Researcher: The target is a DUF2158 domain-containing protein from Bacteroidota: MAKYTIRDFAKGDQVYHLSNSKLKMVVVEVLTDENEISCRWVDNDGRTQSVRFITEELGKTDDLRPRLKTITKI

The starting binder is a nanobody: EVQLVESGGGTVQPGGSLRLSCEVSGTISNILAMGWDRQAPGKQRELVATISSRGRANYADSVKGRFAISRDKDKNTVYLEMNNLKPEDTAVYYCDVLKSSGGGGGPSLSWGQGTQVTVSS

Backbone model:
Amino acid sequence: MAKYTIRDFAKGDQVYHLSNSKLKMVVVEVLTDENEISCRWVDNDGRTQSVRFITEELGKTDDLRPRLKTITKI
Amino acid sequence: EVQLVESGGGTVQPGGSLRLSCEVSGTISNILAMGWDRQAPGKQRELVATISSRGRANYADSVKGRFAISRDKDKNTVYLEMNNLKPEDTAVYYCDVLKSSGGGGGPSLSWGQGTQVTVSS
């Protein structure tokens, strides 16, 4: 199920494709009218790829880090 | 941090030529690729040309054979030679740099303020 809407993405966000969390990309443009996110990375052949994905295909790399703190600051 | 300074834009007639330059300074280690995007009024930003850190160039189909990207490794400067310009090439052209991030979080992208290219009859 999609965790994000188009409003949750911005240029410069680091994202990954849900089918492969090791494939990390950067958001170049949020295409609100198309409900798509243009993402960019360099593949193993050294080519820059720029591909549009729907929000349901993407996760944010921040989601791969622990987010809950149960202890107040020291 | 990376600073990008673009130059070379202007107004030309159809069939004309322009050469864009982008000087990249600041923290320039870990560069994966450099390149040029463009955005015309009312249109989506599109990738025009890229050059990898190893010198491999790629082009959008709409500019193949007319544009040439090159890089001066010693200066971290990227150029875009634009020949046989057409009205549909009218856009703001942005230099961009794709770097690996230091924490394994994926690539990061920097781009400049853009330089206007206008092709009018």
């Amino acid at each position: 199920m999609a965790k994000y809407t188009i409003r949750d993405f911005a240029k410069g966000d680091q994202v990954y494709h849900l089918s492969n969390s090791k494939l990390k990309m950067v958001v170049v443009e949020v295409l609100t009218d198309e409900n798509e996110i243009s993402c960019r990375w360099v593949d193993n052949d050294g080519r820059t790829q720029s591909v549009r994905f729907i929000t349901e295909e993407l996760g944010k790399t921040d989601d791969l880090r622990p987010r809950l703190k149960t202890i107040t600051k020291i | 941090e990376v600073q990008l300074v673009e130059s070379g834009g202007g107004t030309v007639q159809p069939g004309g030529s322009l050469r864009l330059s982008c000087e990249v300074s600041g923290t320039i280690s870990n560069i994966l690729a450099m390149g040029w995007d463009r955005q015309a009024p009312g249109k989506q930003r599109e990738l025009v040309a890229t050059i990898s850190s190893r010198g491999r160039a790629n082009y959008a189909d709409s500019v193949k054979g007319r544009f040439a990207i090159s890089r001066d490794k010693d200066k971290n400067t990227v150029y875009l030679e634009m020949n046989n310009l057409k009205p549909e090439d009218t856009a703001v052209y942005y230099c961009d740099v794709l770097k690996s991030s230091g924490g394994g979080g994926g690539p990061s992208l920097s781009w400049g303020q853009g330089t206007q290219v206008t092709v009018s009859s």

How does it sit?

Modeller: It has no convincing pose on the target. All structures and outcomes here come from computation, not measurement. Numbering runs sequentially along each chain, without an antibody scheme, and mutations are always in the binder.

Researcher: Ser108Asn and the starting design bind about equally. True or false?

Modeller: True, as predicted. Exchanging one small polar side chain for another in CDR3 leaves the binder without a settled pose, and the start remains the current lead.

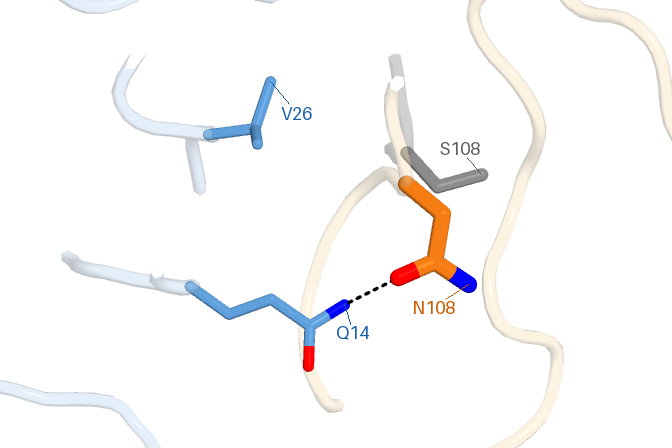
Ser108Asn with target Gln14 and Val26; close-ups show old side chains in gray, new ones in orange and target residues in blue. Only one of the repeated predictions is pictured each time, with dashes for its possible hydrogen bonds; the text counts only contacts that most of the models share.

Researcher: Should Leu32Val/Arg56Thr/Leu109Trp be avoided?

Modeller: Yes, predicted binding drops. The mutations span all three CDRs, but neither design docks reliably, so contacts cannot explain the loss.

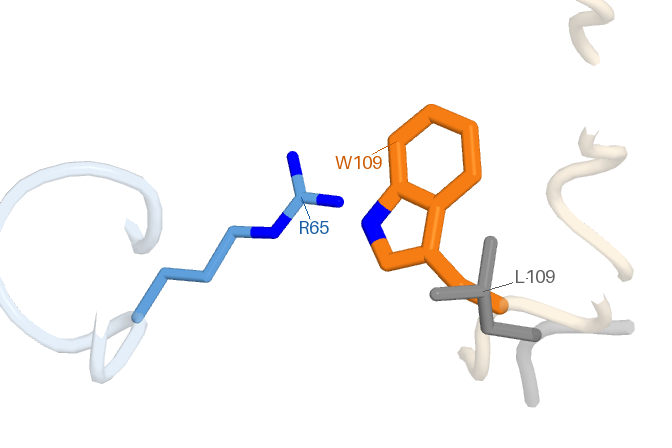
Leu109Trp with target Arg65, the old binder overlaid on the new pose.

Researcher: Should I prioritize Arg56Tyr/Asn58Gln/Gly105Ala?

Modeller: Yes, predicted binding rises sharply, and this becomes the current lead. A defined pose appears. In CDR2, Gln58 rests against target Arg47 and Thr48 and hydrogen-bonds to the Thr48 backbone, while Tyr56 grazes target Gly46 and Arg47. In CDR3, Ala105 brushes target Gln14, Lys24 and Thr61. Removing a positive charge near Arg47 may help, but no single mutation can take the credit.

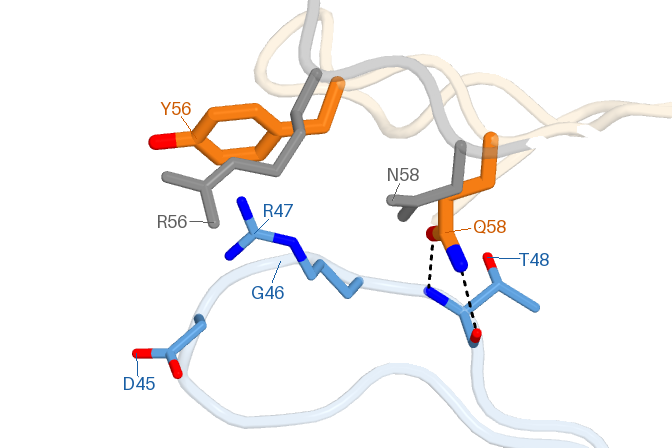
Arg56Tyr/Asn58Gln with target Asp45, Gly46, Arg47 and Thr48.

Researcher: Is Gln58Pro/Ser101Leu/Leu109Phe a gain or a loss?

Modeller: A large predicted loss, and the pose dissolves. In the current lead, Gln58 bonds to target Thr48, Ser101 bonds to target Gln14, and Leu109 lies against target Lys11, Val26 and Val28. Proline and leucine lack polar side chains and phenylalanine is bulkier, so any could contribute.

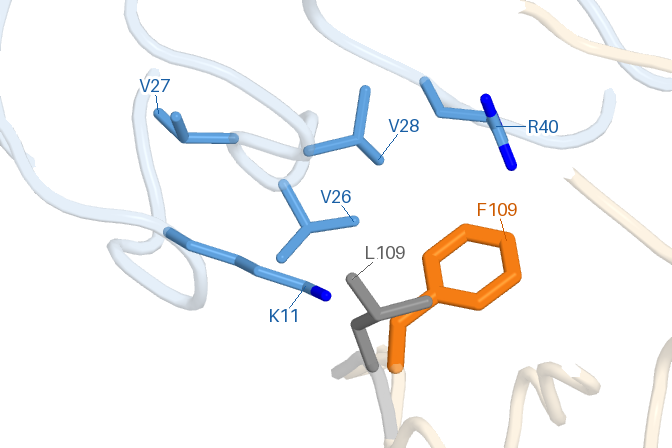
Leu109Phe overlaid on the earlier pose, with target Lys11, Val26 and Val28.

Researcher: Pro107Tyr binds about as well as the current lead. True or false?

Modeller: False; it is predicted to bind far worse, with no reliable pose. Pro107 nestles against target Lys24, Met25, Val26 and Trp41, and its backbone bonds to target Gln14. Its compact, rigid ring may help organize this glycine-rich CDR3.

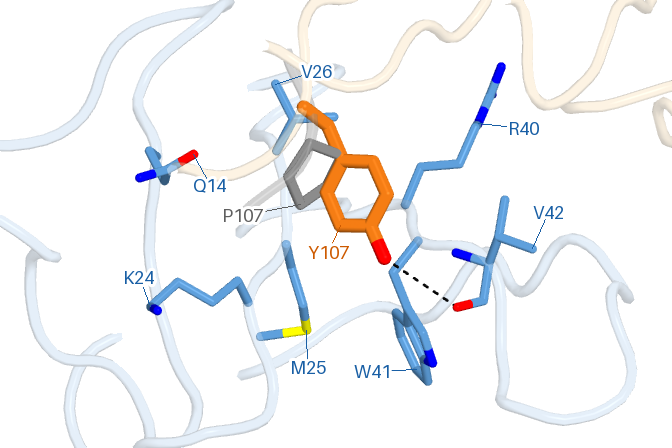
Pro107Tyr with target Gln14, Lys24, Met25, Val26 and Trp41.

Researcher: Should Gly104Tyr be avoided?

Modeller: No, it greatly boosts predicted binding and becomes the current lead. Glycine offers only a backbone hydrogen bond to target Lys24. Tyrosine keeps it and spreads against target Thr61, Asp62, Leu64, Arg65 and Pro66. A broad ring with a polar tip plausibly suits that mixed polar and greasy patch. Binder Ala105 also gains a backbone bond to Thr61, although Pro107 loses touch with target Val26 and Trp41.

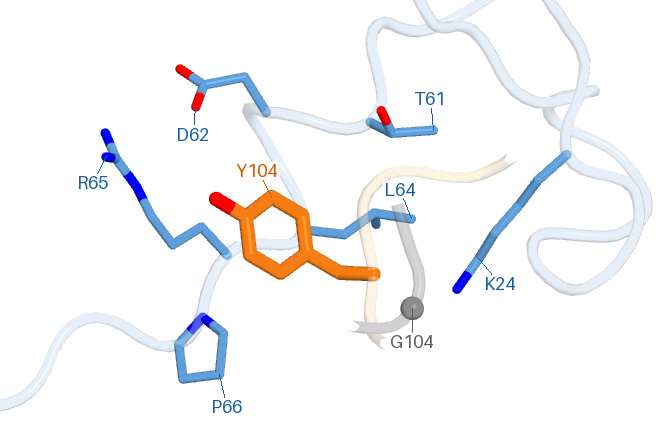
Gly104Tyr with target Lys24, Thr61, Asp62, Leu64, Arg65 and Pro66.

Researcher: Should I prioritize Leu98Ile/Gly102Asp/Pro107Tyr?

Modeller: No, predicted binding falls. Ile98 stays on target Arg40 and trades Trp41 for Val42, while Asp102, like the glycine, finds no lasting partner. This time the pose survives Tyr107, which adds target Val26 and Trp41 and a bond to the Val42 backbone. But binder Gly106 loses its bond to target Gln14, and binder Thr50 its bond to target Thr48. The new contacts may come at the expense of neighbouring ones.

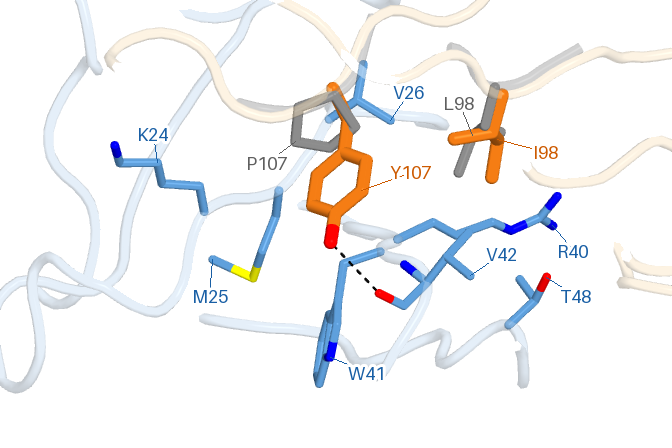
Pro107Tyr/Leu98Ile with target Val26, Arg40, Trp41 and Val42.

Researcher: Is Ser108Lys a gain or a loss?

Modeller: Neither in the prediction, so the current lead stays. Serine only skims target Gln14 and Val26, and lysine skims just Gln14. This position seems peripheral enough to tolerate a long, charged side chain.

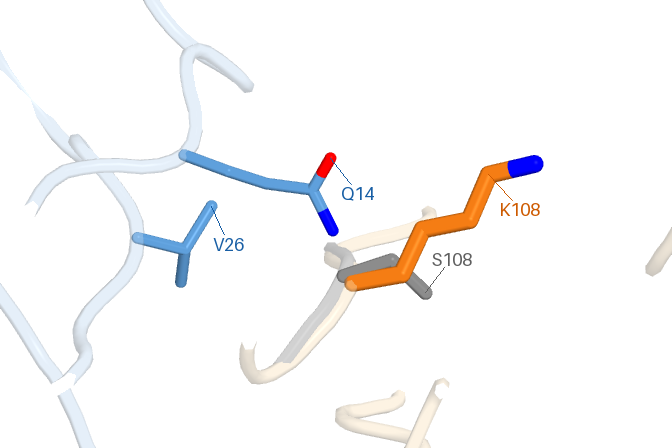
Ser108Lys with target Gln14 and Val26.

Researcher: Thr50Arg and the current lead bind about equally. True or false?

Modeller: False; the variant's predicted binding is weaker. Thr50 in CDR2 both touches and hydrogen-bonds to target Thr48. Arginine keeps the touch, loses the bond and brings positive charge close to target Arg40, from which binder Leu47 also pulls away. Repulsion is a likely cause, despite a new bond from Tyr104 to target Arg65.

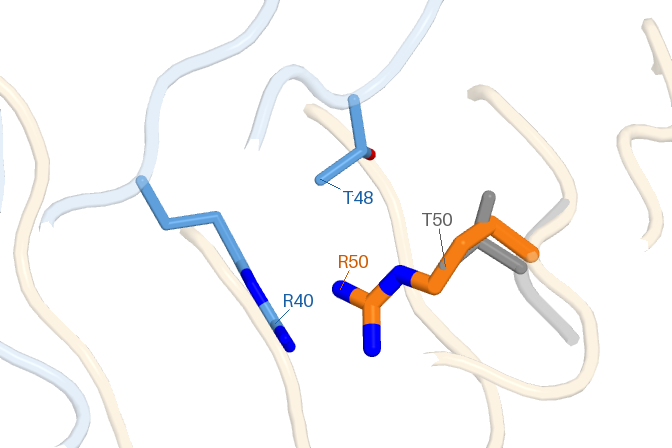
Thr50Arg with target Arg40 and Thr48.

Researcher: Should Ala33Val/Tyr104Gly/Ala105Gly be avoided?

Modeller: Yes, predicted binding drops steeply and no clear pose remains. Tyr104's packing on the target's Thr61 to Pro66 stretch is removed, and two extra glycines probably loosen the loop where Ala105 bonds to Thr61. Yet an earlier lead docks with Gly104, so that reversal may not explain everything. Valine also adds bulk in CDR1, where Ala33 lightly touches target Val42 and Thr48.

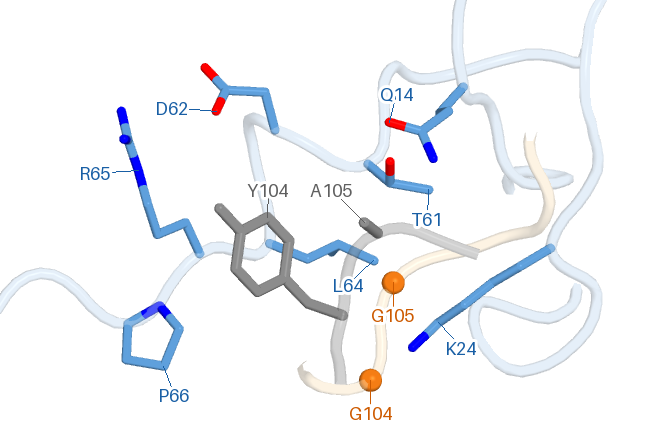
Tyr104Gly/Ala105Gly overlaid on the earlier pose, with target Lys24, Thr61, Leu64 and Pro66.

Researcher: Should I prioritize Ser100Tyr/Ser108Asn/Leu109Phe?

Modeller: No, it is predicted to bind less well. Neither residue at 100 engages the target steadily, and Asn108 only grazes target Gln14. Phe109 covers the same target Lys11, Val26 and Val28 as leucine, while binder Trp111 loses target Gly12. The larger ring might displace its neighbour, but its effect is not isolated.

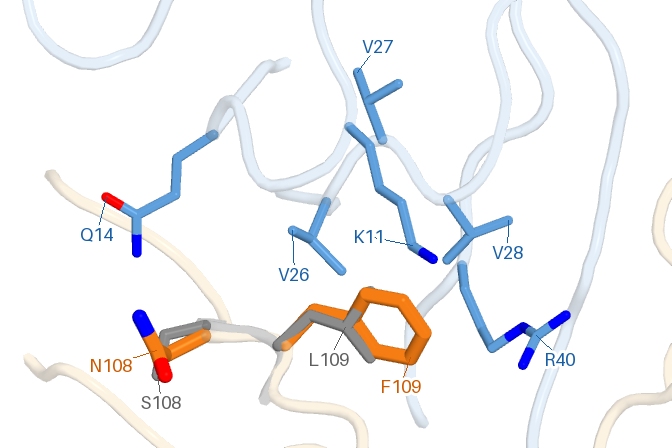
Leu109Phe/Ser108Asn with target Lys11, Gln14, Val26 and Val28.

Researcher: Is Ala33Val/Ser108Asn/Leu109Phe a gain or a loss?

Modeller: A large predicted loss, leaving no dependable pose. The previous design still docks with Asn108 and Phe109, so suspicion falls on Val33, whose branched side chain may crowd the space by target Val42 and Thr48. Both designs carrying it lose their pose, though it never appears alone.

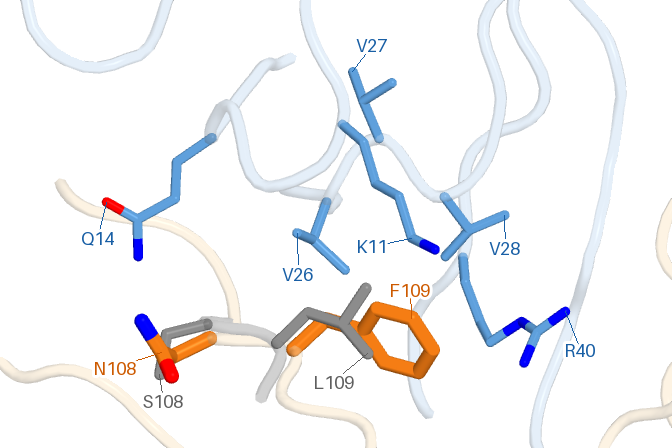
Leu109Phe/Ser108Asn with target Lys11, Gln14, Val26 and Val28.

Researcher: Arg54Phe/Tyr56Phe/Gly106Asp binds about as well as the current lead. True or false?

Modeller: False; predicted binding is much weaker and the pose becomes uncertain. Arg54 and Tyr56 only brush the target around Asp45 and Gly46, whereas Gly106 makes a backbone bond to target Gln14. Aspartate may not suit the loop's shape there, but the CDR2 mutations could matter too.

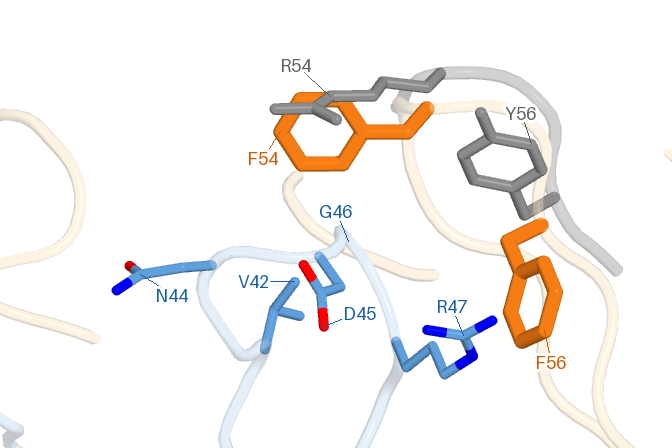
Arg54Phe/Tyr56Phe with target Asn44, Asp45, Gly46 and Arg47.

Researcher: Should Tyr56Leu/Leu98Ile/Ser108Thr be avoided?

Modeller: No, it improves predicted binding and becomes the current lead. Leu56 and Thr108 touch the target lightly, like their predecessors, and Ile98 again swaps target Trp41 for Val42. Binder Ser52 now meets target Gly46, and Ala105 adds a backbone bond to target Gln14, although Thr50 loses its bond to target Thr48 and Gln58 its packing there. Ile98 also appears in a weaker design, and these mixed shifts single out no cause.

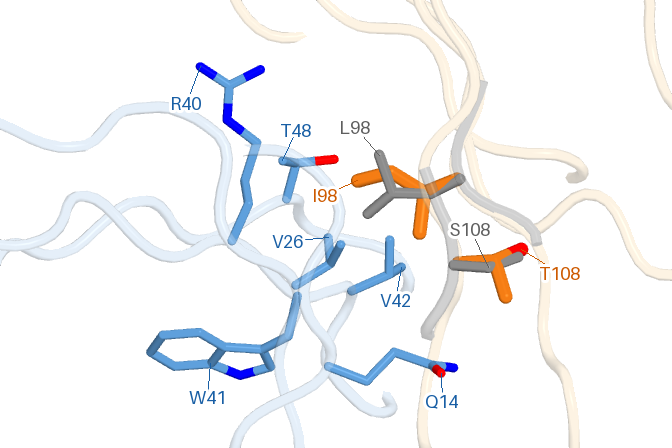
Leu98Ile/Ser108Thr with target Gln14, Val26, Arg40, Trp41 and Val42.

Researcher: Should I prioritize Thr50Ile/Gly103Gln/Pro107Ile?

Modeller: No, predicted binding falls sharply. Ile50 still lies against target Thr48, and Ile107 adds target Val26 and Trp41. But Gln103 lacks the glycine's backbone bond to target Lys24, and Tyr104 loses its own Lys24 bond along with packing on target Thr61 and Leu64. Replacing glycine and proline together probably reshapes the loop that positions the tyrosine.

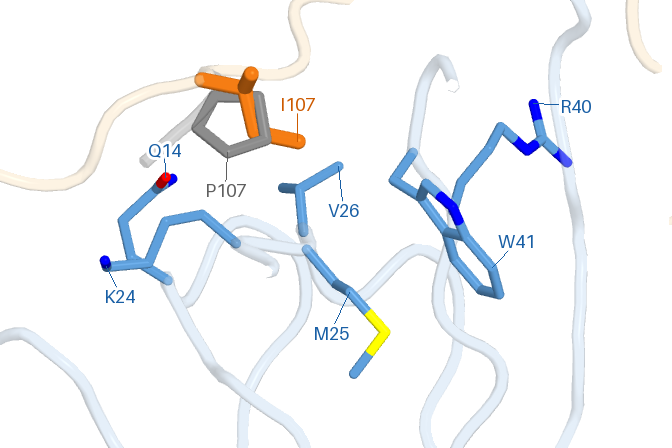
Pro107Ile with target Gln14, Lys24, Met25, Val26 and Trp41.

Researcher: Is Leu32Phe/Arg54Gln/Ala105Met a gain or a loss?

Modeller: A predicted loss. Phe32 sits on target Val42 as leucine does, and Gln54 gives up a faint touch on target Asn44. Met105 keeps the backbone bonds to target Gln14 and Thr61 and adds packing on Gln14. These small differences do not account for the decline.

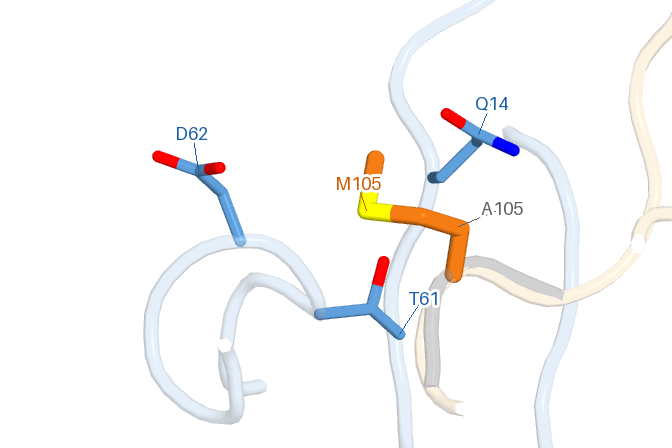
Ala105Met with target Gln14, Thr61 and Asp62.

Researcher: Which design is best overall?

Modeller: The one carrying Arg56Leu/Asn58Gln/Leu98Ile/Gly104Tyr/Gly105Ala/Ser108Thr relative to the start. It is confidently docked and predicted to bind far better.

Its sequence is: EVQLVESGGGTVQPGGSLRLSCEVSGTISNILAMGWDRQAPGKQRELVATISSRGLAQYADSVKGRFAISRDKDKNTVYLEMNNLKPEDTAVYYCDVIKSSGGYAGPTLSWGQGTQVTVSS

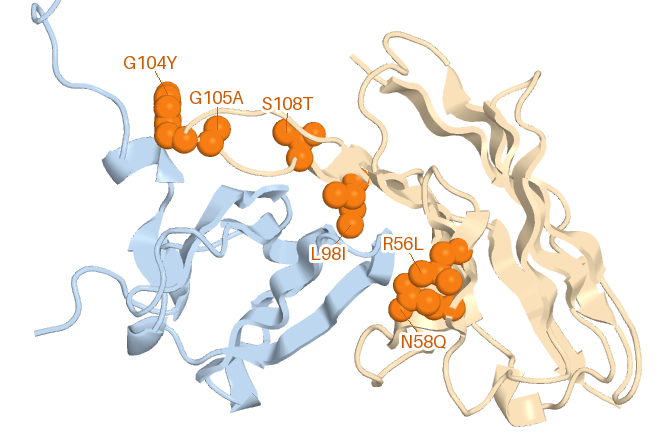
The whole final complex, with the target pale blue, the binder pale orange and side chains that differ from the start as orange spheres.

Researcher: What does this target want from a binder?

Modeller: The predictions favor a CDR3 whose backbone, from 103 to 107, hydrogen-bonds to target Lys24, Gln14 and Thr61. Tyrosine at 104, against the target's Thr61 to Pro66 stretch, is the clearest single gain. Around it they favor glycine at 103 and 106, alanine at 105 and proline at 107, with the proline best supported.

Aliphatic side chains cover the target's valines: Leu109 on Val26 and Val28, and Leu32 and Ile98 on Val42. Binder Gln58 supplies a polar group for the target's Thr48 backbone. Target Arg40 forms salt bridges with binder Asp37 and Asp96, and the framework adds Gln44, bonding to target Glu34 and Arg52, and Trp111, on target Lys11 and Gly12. Those four binder residues are never varied, so their importance is inferred. Position 108 appears tolerant.

The predictions disfavor positive charge at 50, beside target Arg40, and tyrosine at 107. More tentatively, since these only appear in combinations, they disfavor valine at 33, aromatic rings at 109 and side chains added at 103 or 106.